The target was the protein component of ribonuclease P from Pseudomonadota.

Target sequence: MPFQSAQRLRHKSEFDRVYREARRCGDAYFAIASCNTGRAFPRLGLSIAGRIVGNAVRRNRIKRLIRESFRQHQHELPPVDIVVNARSGARTADNAAIVRSLEKHWRTVIKQCASS

Starting nanobody sequence, numbered sequentially: EVQLVESGGGVVQPGGSLRLSCAASGFTDDDSYMYWYRQAAGIERELIASIWFSGLAAYVDSVKGRFTISRDNSENTMYLQMNSLRAEDTGLYYCAKMGPGQKGPVDNPSNLAYWGQGTLVTVSS

Predicted structure:
Amino acid sequence: MPFQSAQRLRHKSEFDRVYREARRCGDAYFAIASCNTGRAFPRLGLSIAGRIVGNAVRRNRIKRLIRESFRQHQHELPPVDIVVNARSGARTADNAAIVRSLEKHWRTVIKQCASS
Amino acid sequence: EVQLVESGGGVVQPGGSLRLSCAASGFTDDDSYMYWYRQAAGIERELIASIWFSGLAAYVDSVKGRFTISRDNSENTMYLQMNSLRAEDTGLYYCAKMGPGQKGPVDNPSNLAYWGQGTLVTVSS
């Protein structure tokens, strides 16, 4: 229920704007794009293809891990729209590796916004 | 013991100015968002301004250009400079803070973990 909230990107035009204006980072597990908004809070968009991560079960697991990590860190994240794309490395990664990768990327997003 | 304490409210004429303060104490997460909400009589609290720890700020349209949020991280204090005040700005002004692991969107005030007691602003001739 909480992930159908105002903190979710839903529409293609929202994703397109982020990709067009983004600062980027990534690793073998994820590609991260983020761009400034004028909002009071960060937002999260997920672009997780089943064919990249294996199947619907794996896709749903990865989406859950990303949402939980975002929720746990949102208090320190800048007021940006963040799109997370999964890459093939995430397909067989364990939960700890996924969470470590996400936490590294949250720190990069924070630095990218704070250093301006 | 965590605390948010607002001050600076009062009675002012239309067109006047006030500066609100929110002193934060006991918190270990200096890098979280802080917020100003206001509540007019008979209405739910509304978010009016937010500030990220680096100073990036956002405002609702009704206060944009008239209000300025700022923070002094060395004193753990947030401010709201209110200029060109109008009668519709009358209300109880609250400081709020996002906490670690907070759930749900912050535009729903029941999702925020920490609140001050409020400071009253009255704009009347």

All structures and outcomes described here were computed, and no binding was measured.

## Round 1: Y33L and V106A

Binder Y33, in CDR1, lay against target F41, P42, H75 and L77 to P79, and hydrogen-bonded to the backbone of L77 and P78. Binder V106, in CDR3, touched target F41. Shortening both gave a poorer predicted binder than the start, with no reliable placement on the target. Losing the tyrosine's ring and hydroxyl was a plausible cause, although neither change was tested alone.

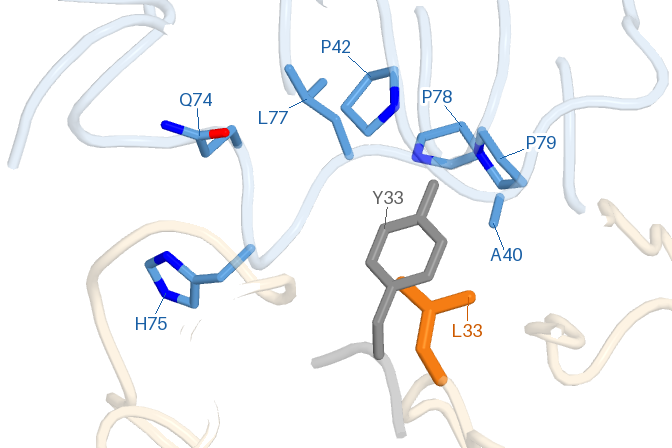
Y33L near target A40, P42, H75 and L77 to P79, with the old side chain gray, the new one orange and target residues blue. In every panel, a dashed line is a polar contact in that particular model; some don't hold up in repeat predictions, and the text doesn't count them.

## Round 2: S50V

Valine replaced the CDR2 serine that rested against target A40. The variant ranked worse than the start. Its position on the target was uncertain, but the result suggested that this site prefers a small polar side chain to a branched hydrophobic one.

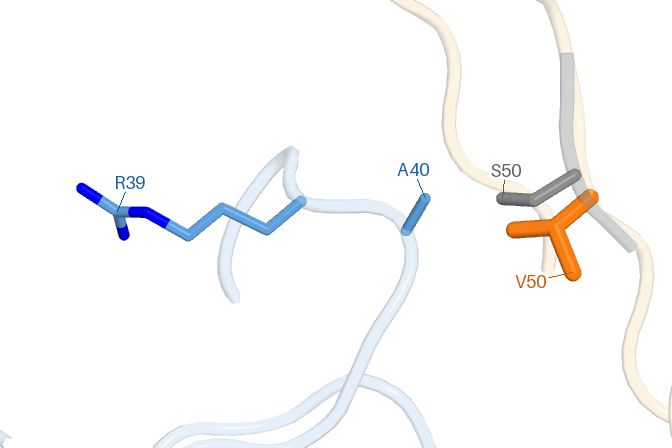
S50V beside target R39 and A40.

## Round 3: S32P and G101Y

Binder S32, in CDR1, grazed target H75, while G101, in CDR3, lightly touched target R71, Q72 and H75. The pair of changes scored far below the start, and no dependable complex emerged. Adding proline and removing glycine both restrict the backbone, so either could have distorted its loop.

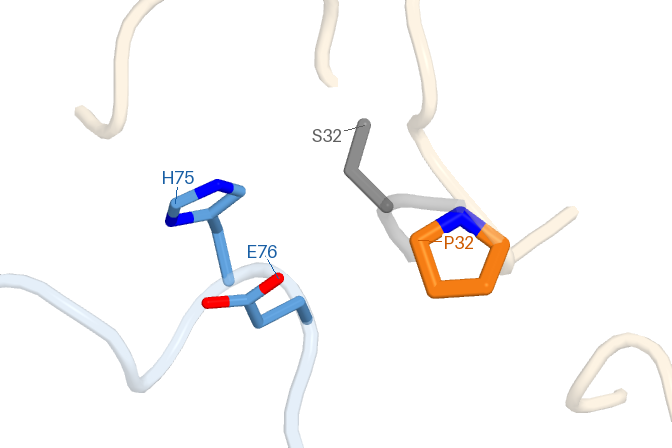
S32P with target H75 and E76.

## Round 4: M98S and P105F

Both changes fell in CDR3, where M98 leaned on target H75 and P105 brushed target S5 and Q7. By the model, this variant was much less likely to bind, and its contacts could not be assigned. Serine may have been too short to reach H75, or the loop may have missed the rigidity of proline.

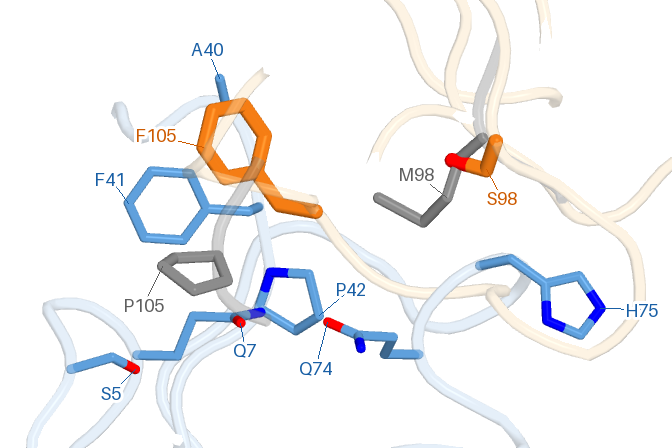
P105F and M98S laid onto the earlier design's pose, near target S5, Q7, F41 and H75.

## Round 5: A58G

This change removed the methyl group of A58, a CDR2 residue that sat against target R39. The variant ranked far better and became the best design so far.

The binder shifted, leaving G58 only skimming target G38, R39 and A40. Binder S32 gained a hydrogen bond to the target H75 backbone and contact with E76, and framework L47 met target A40. Binder D31 no longer lay near the like charge of target E76, while Y33 gave up its contact with target P42 and its hydrogen bond to P78. Glycine's small size or flexibility probably allowed a better overall fit.

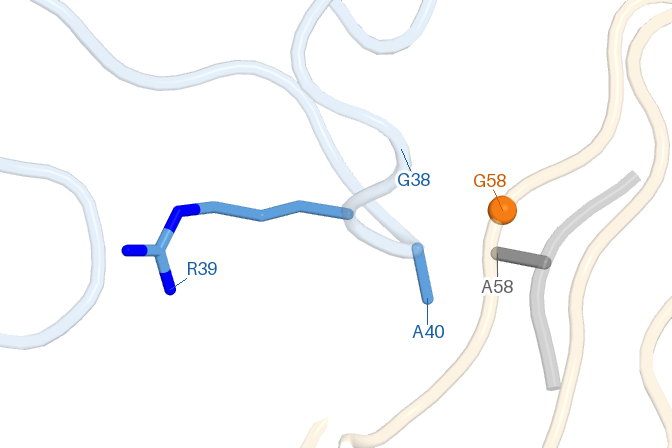
A58G next to target G38, R39 and A40.

## Round 6: W52F and P105H

Binder W52, in CDR2, hydrogen-bonded to the backbone of target E76 and L77 and nestled among L77, P78, P79, I110, C113 and A114. Binder P105 now lay against target Q4 and Q7. The variant scored below the best design so far.

F52 made neither hydrogen bond and no longer reached target I110 or A114, while H105 touched target Q7 and F41. The smaller ring, which lacks the indole NH, was the likelier cause, though its effect was not isolated.

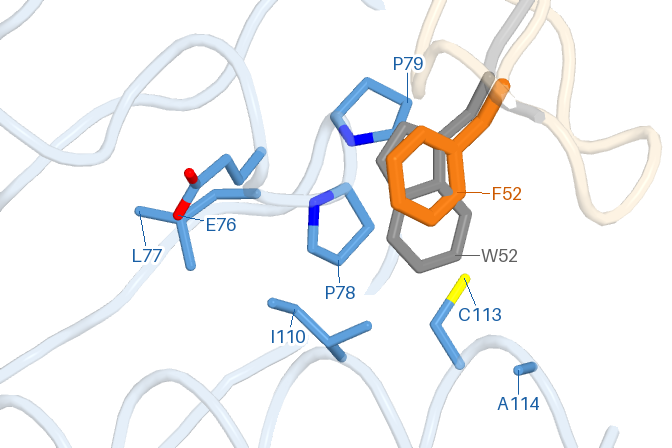
W52F among target E76 to P79, I110, C113 and A114.

## Round 7: K103R and D107L

In CDR3, K103 made only glancing contact with target R71, Q72 and Q74, as did D107 with target A6. Together the changes gave a better predicted binder, and both were carried forward.

R103 settled against target Q72, and its backbone hydrogen-bonded to Q74. L107 met target F41, a suitable hydrophobic partner for leucine. Either gain could have outweighed the loss of the hydrogen bond from binder S32 to target H75.

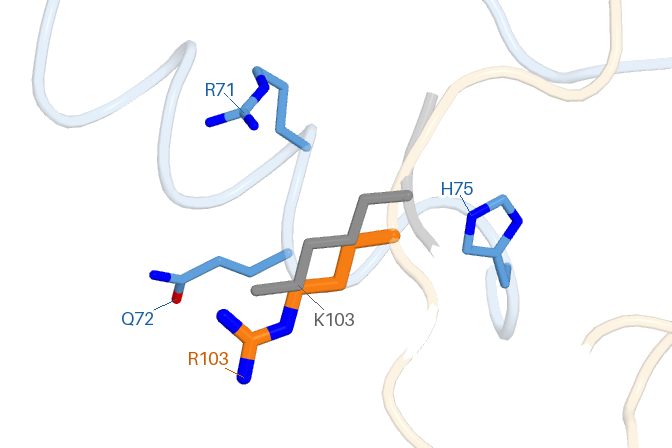
K103R alongside target R71, Q72 and H75.

## Round 8: Y59F

Binder Y59, in CDR2, shared a backbone-to-backbone hydrogen bond with target G38. Removing its hydroxyl left the ranking about the same, and tyrosine was retained. F59 made the same bond, as expected of an interaction that does not use the side chain.

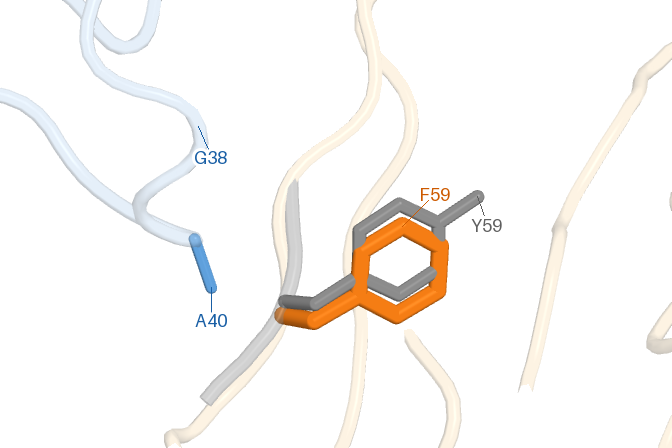
Y59F near target G38 and A40.

## Round 9: L56E

Glutamate replaced the CDR2 leucine that lay against target P79. The result was a much poorer predicted binder than the best design so far.

E56 still touched target P79 and also reached C113, but binder L47 lost target F41, F53 lost target A114, and R103 lost its backbone hydrogen bond to target Q74. A carboxylate was probably costly to place against this largely nonpolar patch.

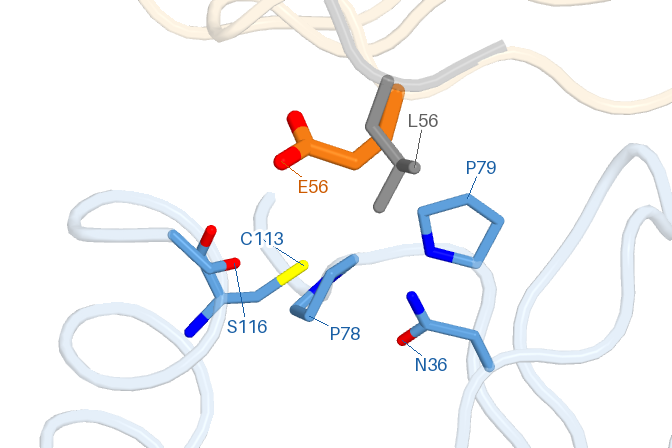
L56E with target N36, P78, P79 and C113.

## Round 10: S32R and G58D

Binder S32 rested on target E76, and G58 lay lightly along target G38 to A40. With both positions charged, the variant ranked far worse than the best design so far and could not be placed reliably. Target E76 and R39 offered opposite charges, so bulk may have mattered more, particularly at position 58, where even alanine had fared worse than glycine.

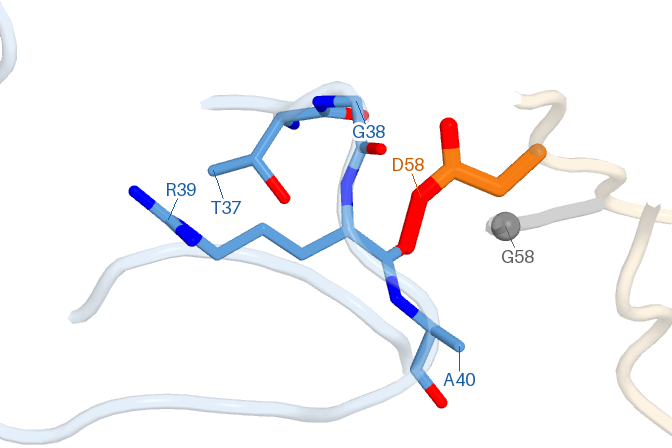
G58D beside target T37 to A40.

## Round 11: Y35I

Binder Y35, in CDR1, had hydrogen-bonded to the target A40 backbone at the start but now only grazed that residue. Isoleucine scored far below the best design so far.

I35 had no consistent target contact, binder L47 lost target F41, and R103 lost its hydrogen bond to target Q74. The tyrosine's faint contact did not explain so large a drop; its ring may have supported the neighboring binder loops.

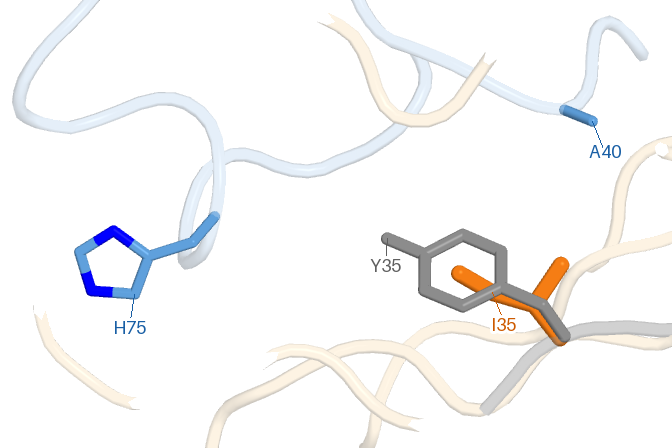
Y35I with target A40 and H75.

## Round 12: M98R and V106P

Within CDR3, M98 lay against target H75 and V106 now just brushed target F41. By the model, the variant was more likely to bind, and it became the best design so far.

R98 kept the H75 contact, and P106 engaged F41 more fully. Binder P105 gained contact with target Q7, while L47 lost target F41. Arginine preserved methionine's long reach and proline may have steadied the loop, but their contributions were not separated.

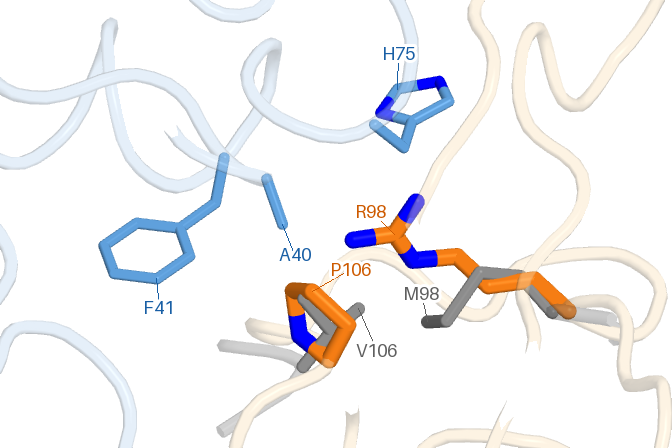
V106P and M98R near target A40, F41 and H75.

## Round 13: Y35I and R98L

Binder Y35 still lightly touched target A40, and R98 leaned on target H75. Changing both produced a far poorer predicted binder than the best design so far.

I35 again lacked a steady contact. L98 stayed against H75, although binder R103 lost it. Y35I had caused a large drop alone, so this round said little about leucine at position 98.

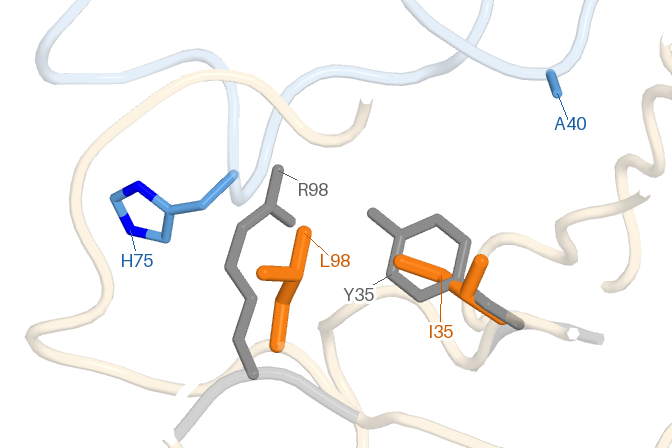
R98L and Y35I with target A40 and H75.

## Round 14: S32N and R98G

Before these changes, binder S32 contacted target E76 and R98 contacted target H75. The variant ranked worse than the best design so far.

N32 only grazed H75, and G98 had no stable target contact. Binder P100 came against H75, but R103 lost its packing against target Q72 and H75. Removing the long side chain at position 98 may have loosened CDR3, though S32N could also have contributed.

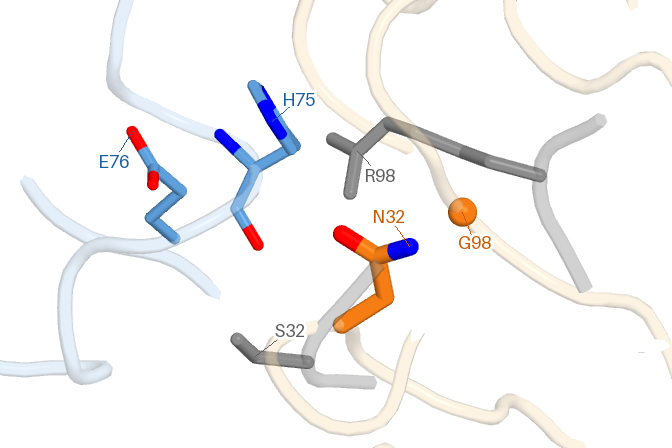
S32N and R98G beside target H75 and E76.

## Round 15: D30E and R98G

Binder D30, in CDR1, made marginal contact with target H75, the residue on which R98 rested. This pair scored below the best design so far.

Neither new residue held a target contact. Binder P100 and Q102 met H75 and F53 met target I110, but L47 lost target A40, and R103 again lost its packing against Q72 and H75. The repeated pattern pointed to R98G, although it was never tested alone.

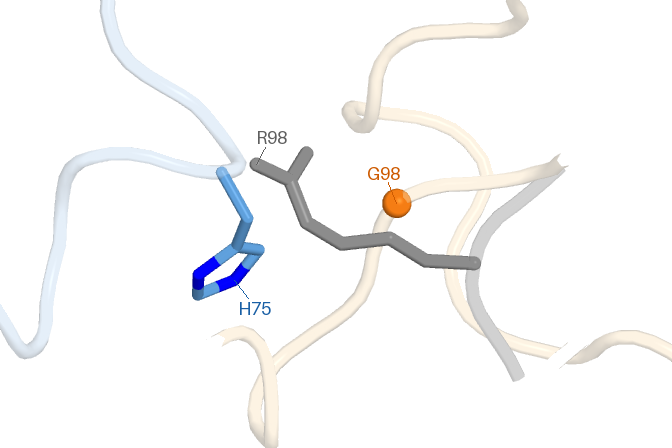
R98G next to target H75.

## Round 16: F53Y and G58E

In CDR2, F53 sat against target A114 and G58 skimmed target G38 to A40. The model rated the variant much less likely to bind than the best design so far and gave it no trustworthy placement. As in round 10, an acidic side chain at position 58 may have crowded the target loop, but an effect of the new hydroxyl at position 53 could not be excluded.

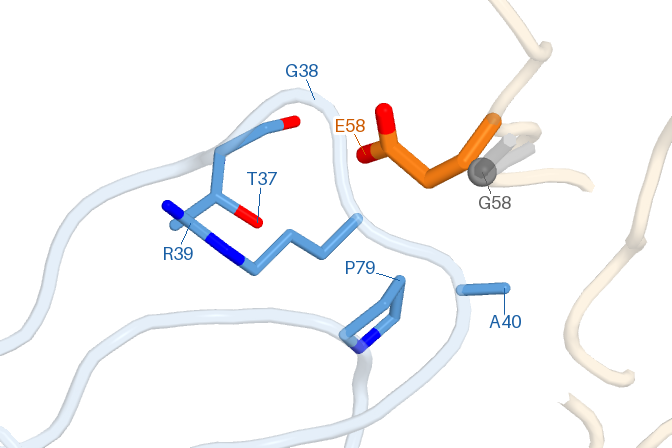
G58E near target T37 to A40 and P79.

## Round 17: D31Q

This change neutralized a CDR1 aspartate that only brushed target H75. It ranked about level with the best design so far and was not kept. Q31 lightly touched target E76. The proximity of like charges there had ended in round 5, which probably left little to gain.

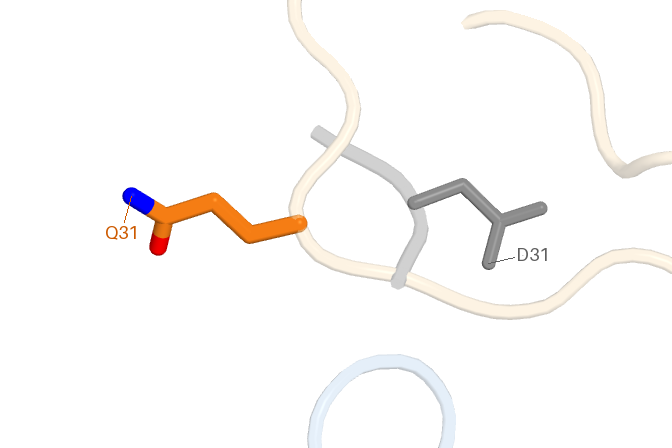
D31Q with the old binder laid onto the new pose and no target residue close enough to be drawn.

## Round 18: W52I and S54W

Binder W52 spanned target L77 to P79 and the helix bearing I110, C113 and A114, with hydrogen bonds to the E76 and L77 backbone. Its CDR2 neighbor S54 touched target A114. The variant ranked far worse than the best design so far.

I52 kept only faint contact with target E76 to P78. W54 reached target I110 and A114, while binder F53 lost A114. A tryptophan at position 54 apparently could not substitute for the packing and hydrogen bonds of W52.

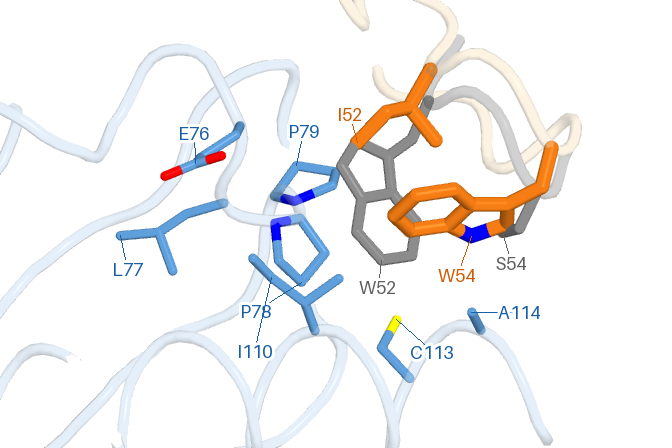
W52I and S54W among target E76 to P79, I110, C113 and A114.

## The final design

The best design overall came from round 12 and carried A58G, M98R, K103R, V106P and D107L. It ranked far better than the start, and its interface was predicted with confidence.

Final sequence: EVQLVESGGGVVQPGGSLRLSCAASGFTDDDSYMYWYRQAAGIERELIASIWFSGLAGYVDSVKGRFTISRDNSENTMYLQMNSLRAEDTGLYYCAKRGPGQRGPPLNPSNLAYWGQGTLVTVSS

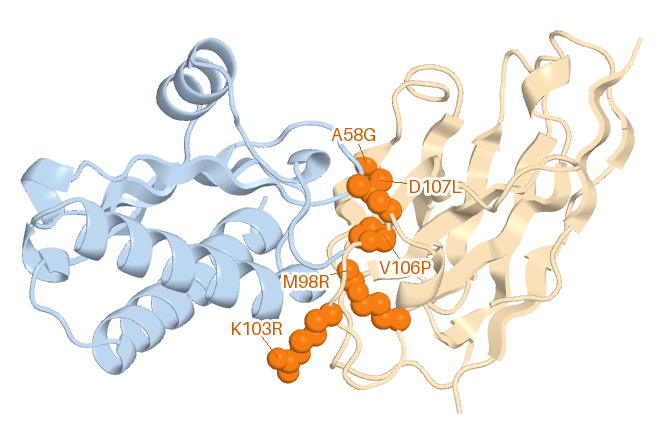
The final complex, with the target pale blue, the binder pale orange and side chains that differ from the start as orange spheres.

## What the predictions favored

The predictions favored aromatic hydrogen-bond donors, Y33 and W52, against target H75 to P79, a stretch offering both nonpolar surface and accessible backbone. Beside them, hydrophobic L56 covered target P79 and F53 met target A114. Along target G38 to A40, small residues were preferred, with glycine at binder position 58 and serine at 50, while position 59 bonded through its backbone and accepted tyrosine or phenylalanine.

In CDR3, the favored combination placed the long side chains of R98 and R103 by target H75 and Q72, and nonpolar P106 and L107 on target F41, although these arrived in paired changes.

Single changes argued against glutamate at binder position 56, valine at 50 and isoleucine in place of Y35, despite that tyrosine's slight contact. Paired changes suggested also avoiding smaller residues at 33 and 52, very short ones at 98, and acidic side chains at 58.